# Side-chain replacements in a minibinder against bacterial amidophosphoribosyltransferase

The starting design is a 66-residue minibinder that lays two helices and a C-terminal tail against bacterial amidophosphoribosyltransferase. All structures and outcomes here are computed predictions, plausible but not verified by measurement.

Target: MGVFPFLRSAVRPVLDYALPPRCPACGVIVAEPETLCAACWSTIDFLGEPLCTICGSDLPHGSGEGIACGACLATPPPYDRARAVMRYGDVARTMAHRLKYGRRVSLARFMAMHMARLLEDSETADRLLLPVPLHRWRIWSRGFNQAALIAGHMRRETGIALELDLLRRVRNTPPLHALSRRERSRIVSGAFVLAPGARAKIEGRRVVLVDDIWTTGATATACARLLKRNGAARVEILCWTRVSQADD

Starting design: MTTAEKFDRDRKRFARDFFEFFDRFRDEFGDLGGDDLDEEYNREFQEFFRRFNEENPPPPGFFDDQ

The two are predicted to dock like this:
């Protein structure tokens, strides 16, 4: 409330001429900030029940509640719950691309708001947000992490504690979309480690892993396995969008 | 200091400094709408990142082996 907020406002007169709000997907002017236009809204394939209680994949129409899909029953993943806002499509891809290459932090805020609604419950005290990390040496080249921006906004919106340097990626991986399921799992295994001292901060916590795009779940599975082995009580995965896999 | 120790230290510093940067950014500009928020973020982050790399330069030759 002091002089600094007023002084900063006086130094930045251009900010007094706010731009009209725009659709975060296509850029057309909309009535309210953080609102998709009607055309973009109509093309979105939102994920909604019935969903696998574990991985959040679609279940056949008419399925009961609380059911795990065949893949999760056959090979239970190490994470407890995964959810995404929408199925991968043009809108989801465009927004993820603009966040990654256009440095559009407002898209991360939009994504975070929708992803926060997917949290299992409203408790904050025992939870911990962790973004899926960039490769270790990108801190000097770009410093940008889409998942970290989304998680940062999620912390501001929810009050859940955030740690940006507990989970580390120590290997580059080839483009995973070009690999078989077995190849993806093998290569991603061992790509992640915990920072020194991370175990004490993870033990007993309900960890929320944040990422932008869920493809095969190999990254999330590797991270969740590492977290569970180091004492996480529960691991939830939240993503902006999910690619459906044909190899179910 | 070894290269591994420098990398570990700089990663911790980046995480701490970015966390503080992001909080200040949200406190100061969090009420801005889409394009205005993006414009201020890009300006503020570019300055943050420039200062970080000046204070924590990559190891000599780090980019030469890419």
């Amino acid at each position: 409330m002091g002089v600094f907020p007023f002084l900063r406002s006086a130094v930045r007169p251009v900010l007094d001429y706010a731009l009209p709000p725009r659709c975060p997907a296509c850029g057309v002017i909309v009535a309210e900030p953080e609102t998709l236009c009607a055309a973009c809204w109509s093309t979105i394939d939102f994920l909604g029940e019935p969903l696998c209680t574990i991985c959040g994949s679609d279940l056949p129409h008419g399925s009961g509640e609380g059911i795990a899909c065949g893949a999760c029953l056959a090979t239970p993943p190490p994470y407890d719950r995964a959810r995404a806002v929408m199925r991968y499509g043009d809108v989801a891809r465009t927004m993820a691309h603009r966040l990654k290459y256009g440095r559009r932090v407002s898209l991360a805020r939009f994504m975070a708001m929708h992803m926060a609604r997917l949290l299992e419950d409203s408790e904050t005290a025992d939870r911990l947000l962790l973004p899926v990390p960039l490769h270790r040496w990108r801190i000097w080249s770009r410093g940008f992490n889409q998942a970290a921006l989304i998680a940062g906004h999620m912390r501001r919106e929810t009050g859940i504690a955030l740690e940006l340097d507990l989970l580390r990626r120590v290997r580059n991986t080839p483009p995973l979309h070009a690999l078989s399921r077995r190849e993806r799992s093998r290569i991603v295994s061992g790509a992640f480690v915990l920072a020194p001292g991370a175990r004490a901060k993870i033990e007993g916590r309900r960890v929320v892993l944040v990422d932008d795009i869920w493809t095969t779940g190999a990254t999330a599975t590797a991270c969740a396995r590492l977290l569970k082995r180091n004492g996480a009580a529960r691991v939830e995965i939240l993503c902006w969008t999910r690619v459906s896999q044909a190899d179910d | 200091m070894t290269t591994a120790e420098k990398f570990d230290r700089d990663r911790k510093r980046f995480a701490r400094d970015f966390f503080e940067f992001f909080d200040r950014f949200r406190d100061e500009f969090g009420d801005l709408g889409g394009d205005d928020l993006d414009e201020e973020y890009n300006r503020e982050f570019q300055e943050f990142f420039r200062r970080f790399n000046e204070e924590n330069p990559p190891p000599p030759g780090f980019f030469d082996d890419q």

The binder's first helix runs from target W137 and W140 to target R155 and R156. A connecting loop passes target R109, the second helix begins beside target R104, V105 and S106, and the tail returns to target W140. Each mutant is made from and compared with the working design, the best so far, which is initially this starting sequence.

## The two helices and the tail

F14L, in the first helix, is predicted to destabilize the complex greatly. Binder F14 rests against target G143, whereas leucine finds no steady partner. The binder shifts, losing contacts with target R136, L164 and E157, which suggests that the larger ring helps seat the whole helix.

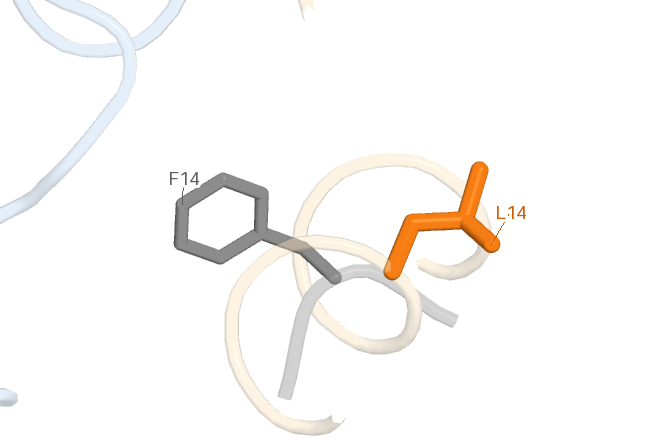
F14L with the old binder laid onto the new pose, the old side chain gray and the new one orange; target residues, blue in close-ups, are too distant to appear here. Here and below, any dashes link polar atoms that lie close in one sampled model; only those that persist from model to model count as bonds in the text.

D35V, at the start of the second helix, is computed to be highly unfavorable. Binder D35 forms a salt bridge with target R104, and the valine mutant cannot be placed reliably. A hydrophobic, branched side chain probably suits neither this charged neighborhood nor the first turn of a helix.

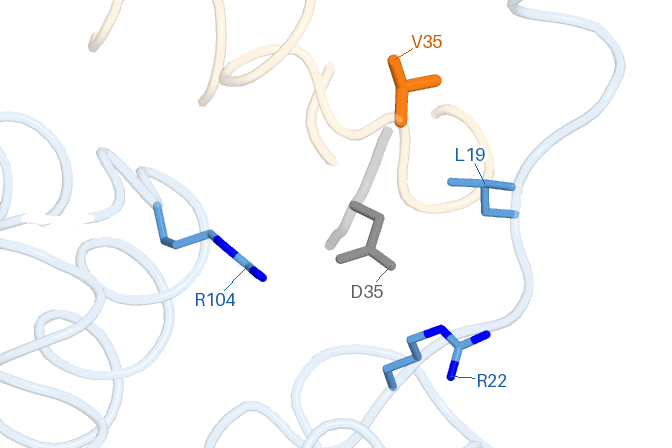
D35V laid onto the earlier pose, with target L19, R22 and R104.

With P58L, in the tail, the modelled interaction is essentially unchanged, and the working design keeps proline. Both side chains lie against target W140, so either nonpolar group seems adequate. Binder F7 loses contact with target R136 and W140, and binder F14 with target G143, at no evident cost.

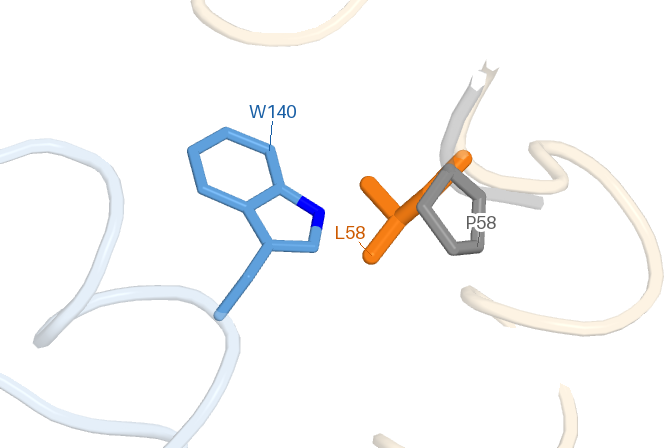
P58L beside target W140.

F7S, early in the first helix, is expected to hurt badly. The binder's phenylalanine sits against target R136, W137 and W140; with serine, the binder has no well-defined position. A small polar group presumably cannot supply the same packing, either against the tryptophans or within the binder.

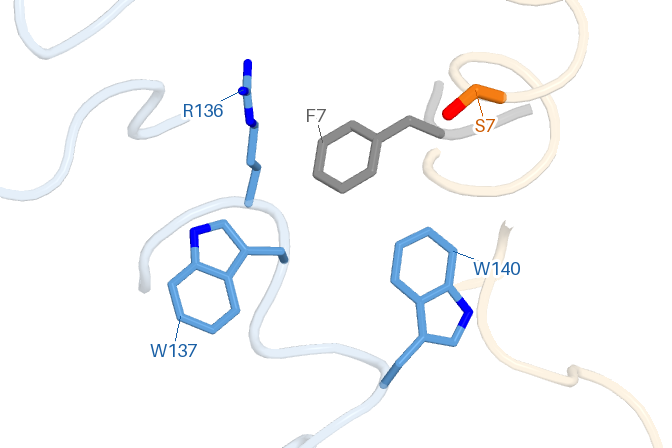
F7S laid onto the earlier pose, with target R136, W137 and W140.

With N42F, in the second helix, the modelled interface deteriorates sharply. Binder N42 only grazes target G102 and R103, yet the mutant's placement is uncertain. Those light contacts do not explain the result, although there may be too little room for a ring.

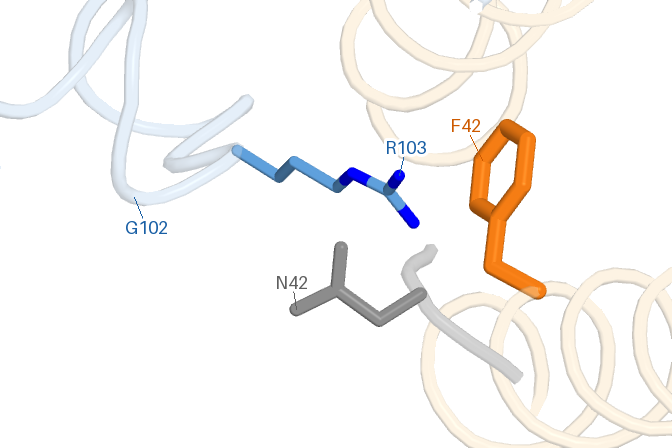
N42F laid onto the earlier pose, with target G102 and R103.

Y41V, one position earlier, makes the modelled interaction much weaker. Binder Y41 reaches a hydrophobic patch formed by target V105 and L149, and the mutant yields no dependable arrangement. Valine is also hydrophobic, but is probably too short to span the gap.

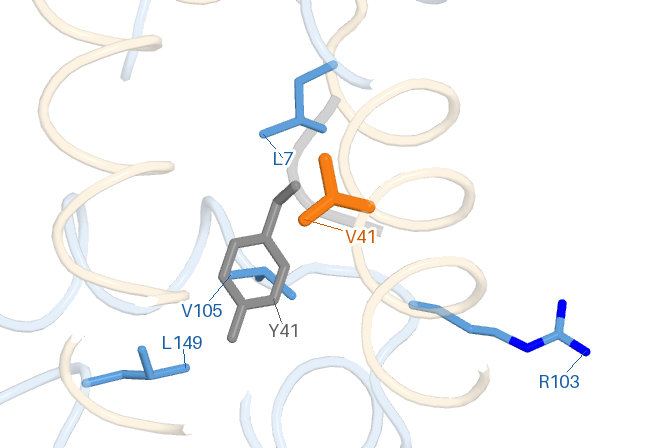
Y41V with target L7, R103, V105 and L149.

## Around the connecting loop

D36A, near the start of the second helix, is predicted to stabilize the complex and enters the working design. Neither side chain touches the target steadily, so contacts do not account for the gain. Alanine may favor the helix, or relieve repulsion in an acidic stretch of the binder near target D16.

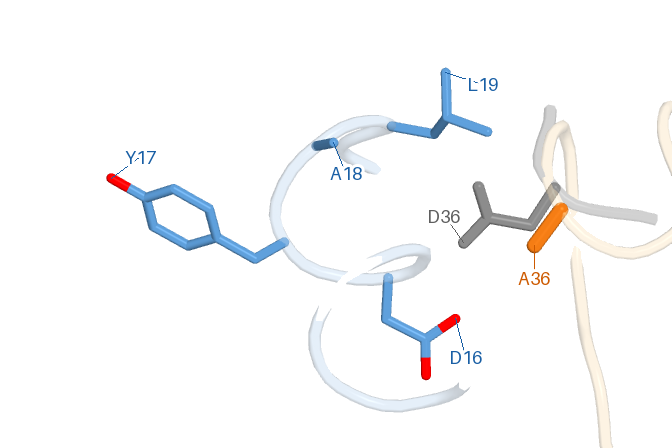
D36A with target D16, Y17, A18 and L19.

G30W, in the loop, is computed to be strongly unfavorable. The backbone of binder G30 hydrogen-bonds to target R109, and with tryptophan the model cannot settle on a placement. The turn may need glycine's flexibility, or lack space for so large a ring.

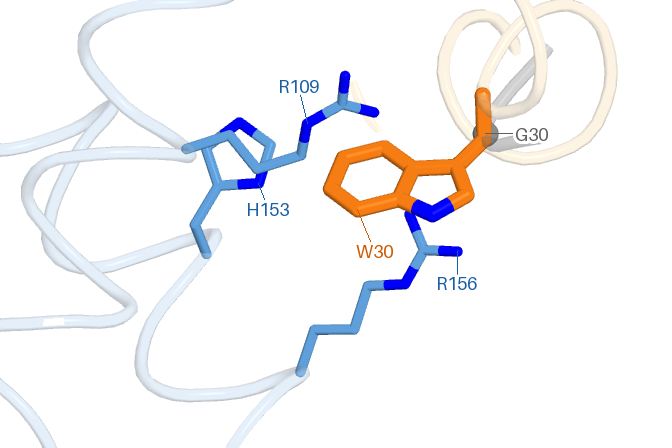
G30W with target R109, H153 and R156.

G34N, at the loop's other end, is expected to hurt severely. Binder G34 makes a backbone hydrogen bond to target E34, while the mutant's structure is too uncertain to assign contacts. Even a modest side chain may disturb this close approach of the backbone.

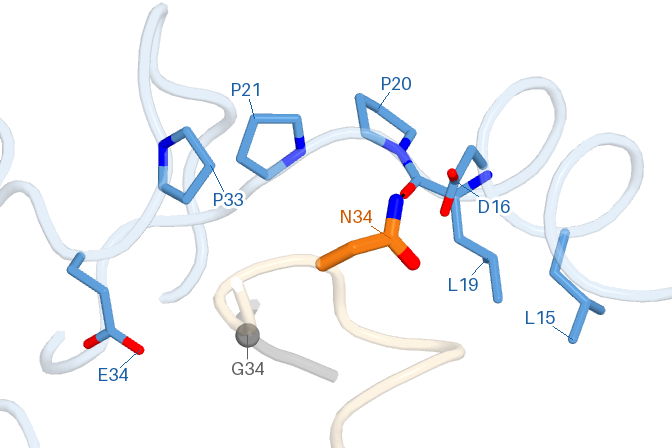
G34N with target residues including D16, L19, P33 and E34.

## Along the first helix

With D10Y, the modelled interface improves, and the replacement joins D36A in the working design. Binder D10 lies against target W140, whereas tyrosine only brushes target W137. Elsewhere, binder R11 and F14 gain packing against W137, and binder K12 hydrogen-bonds to the backbone of target P196. Binder F7, F14 and A15 lose their respective contacts with target W140, G143 and L164. The benefit thus seems to come from a resettling of the helix more than from the tyrosine's own contact.

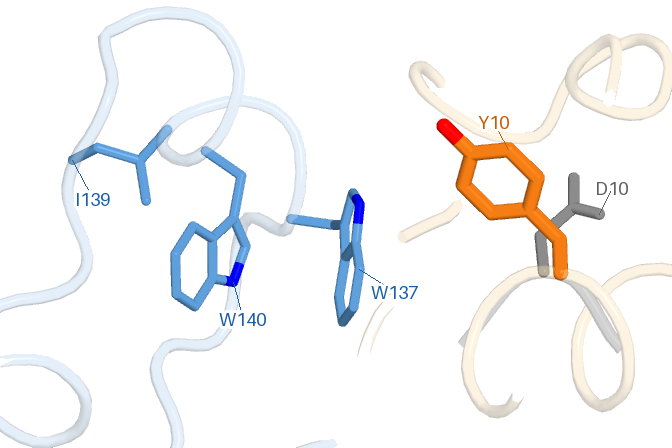
D10Y with target W137, I139 and W140.

F22Q is predicted to destabilize the complex markedly. Binder F22 covers target G152 and H153, while glutamine merely skims that surface. Binder A15 gains contact with target D165, but binder R11 loses its salt bridge there, and binder F18 and L37 part from target L164 and V105, respectively. A flat, nonpolar ring probably fits over the small glycine better than a flexible amide does.

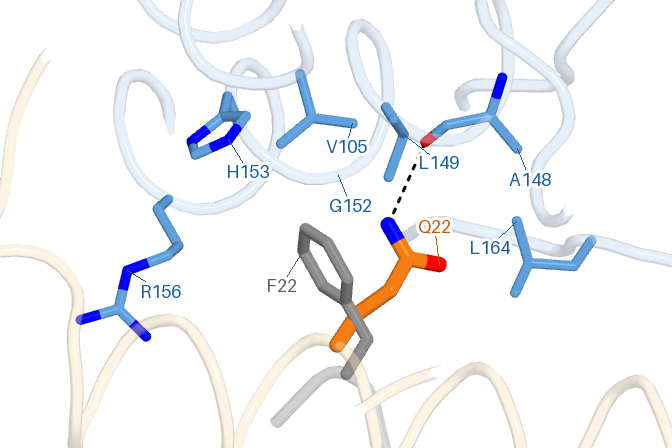
F22Q with target residues including A148, L149, G152, H153 and L164.

## Facing the target's arginines

L32Y, in the connecting loop, is computed to be roughly neutral and is not carried forward. Both residues rest against target R12 and hydrogen-bond through the backbone to target R109. These preserved contacts plausibly explain the tolerance.

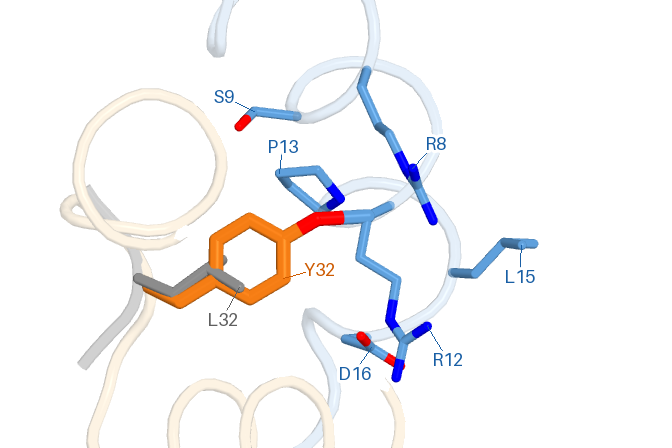
L32Y with target residues including R8, R12 and L15.

D35E leaves the modelled interaction about as strong as before, and aspartate stays. Binder D35 contacts target L19 and pairs with target R104, whereas glutamate touches both only lightly. Binder E44 also loses its salt bridge to target R8. Taken with D35V, this suggests that acidic or polar character matters more here than a steady salt bridge.

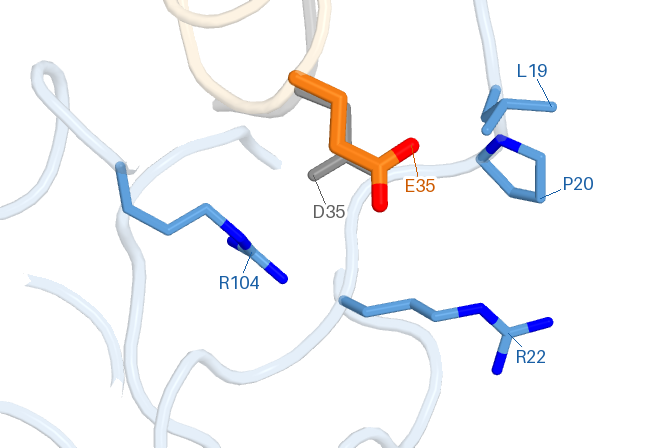
D35E with target L19, P20, R22 and R104.

With D23W, in the first helix, the modelled interaction gets far weaker. Binder D23 forms salt bridges with target R155 and R156, and no trustworthy placement emerges for the mutant. Tryptophan removes the complementary charge and probably crowds the arginines.

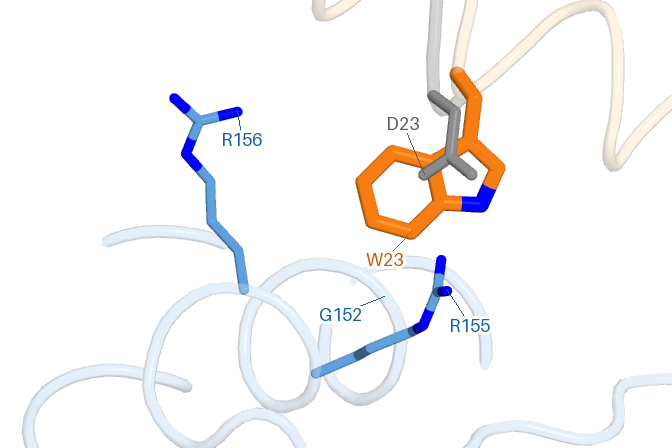
D23W with target G152, R155 and R156.

D38W, in the second helix, is computed to be very unfavorable. Binder D38 pairs with target R104 and hydrogen-bonds to the backbone of target V105 and S106, as well as to the S106 side chain. The mutant's position is unresolved, likely because a bulky, uncharged ring cannot reproduce this compact network.

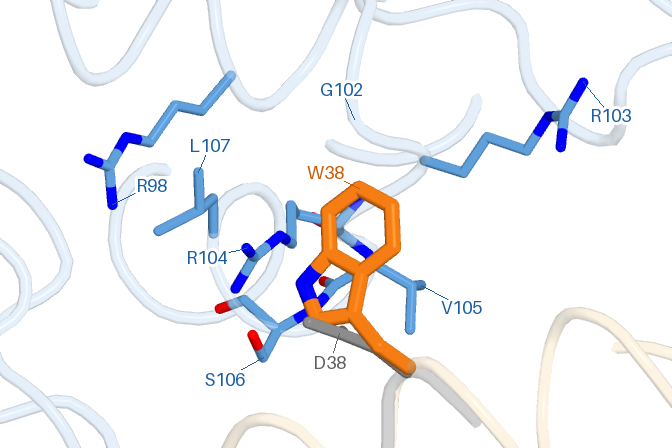
D38W laid onto the earlier pose, with target residues including R104, V105 and S106.

## The interface as a whole

The best design is D36A+D10Y, whose modelled interaction is much stronger than that of the starting design.

Final design: MTTAEKFDRYRKRFARDFFEFFDRFRDEFGDLGGDALDEEYNREFQEFFRRFNEENPPPPGFFDDQ

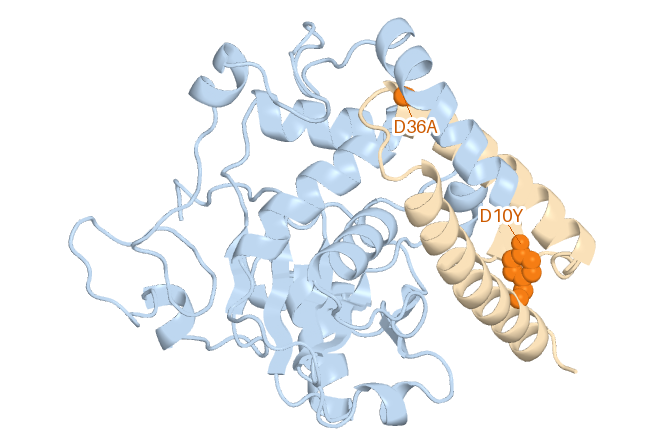
The final complex, with the target pale blue, the binder pale orange and the side chains of D36A+D10Y as orange spheres.

The predictions favor a binder that meets the target's arginines with acidic side chains: binder D23 against target R155 and R156, and binder D38 against target R104 and the adjoining backbone. Binder position 35 accepts either aspartate or glutamate. Aromatic rings are preferred at binder F14, beside target W137 and W140; at F22, over target G152 and H153; and at Y41, against target V105 and L149. Binder F7 is also favored over serine, although it has no steady target contact in the final complex.

Alanine at binder position 36 and tyrosine at 10 are preferred to aspartate, apparently for indirect reasons, while positions 32 and 58 tolerate tyrosine and leucine, respectively. The predictions argue against shrinking the aromatic side chains, replacing the acids at binder positions 23, 35 and 38 with hydrophobic groups, putting a large ring at binder N42, or adding side chains at the binder's loop glycines G30 and G34.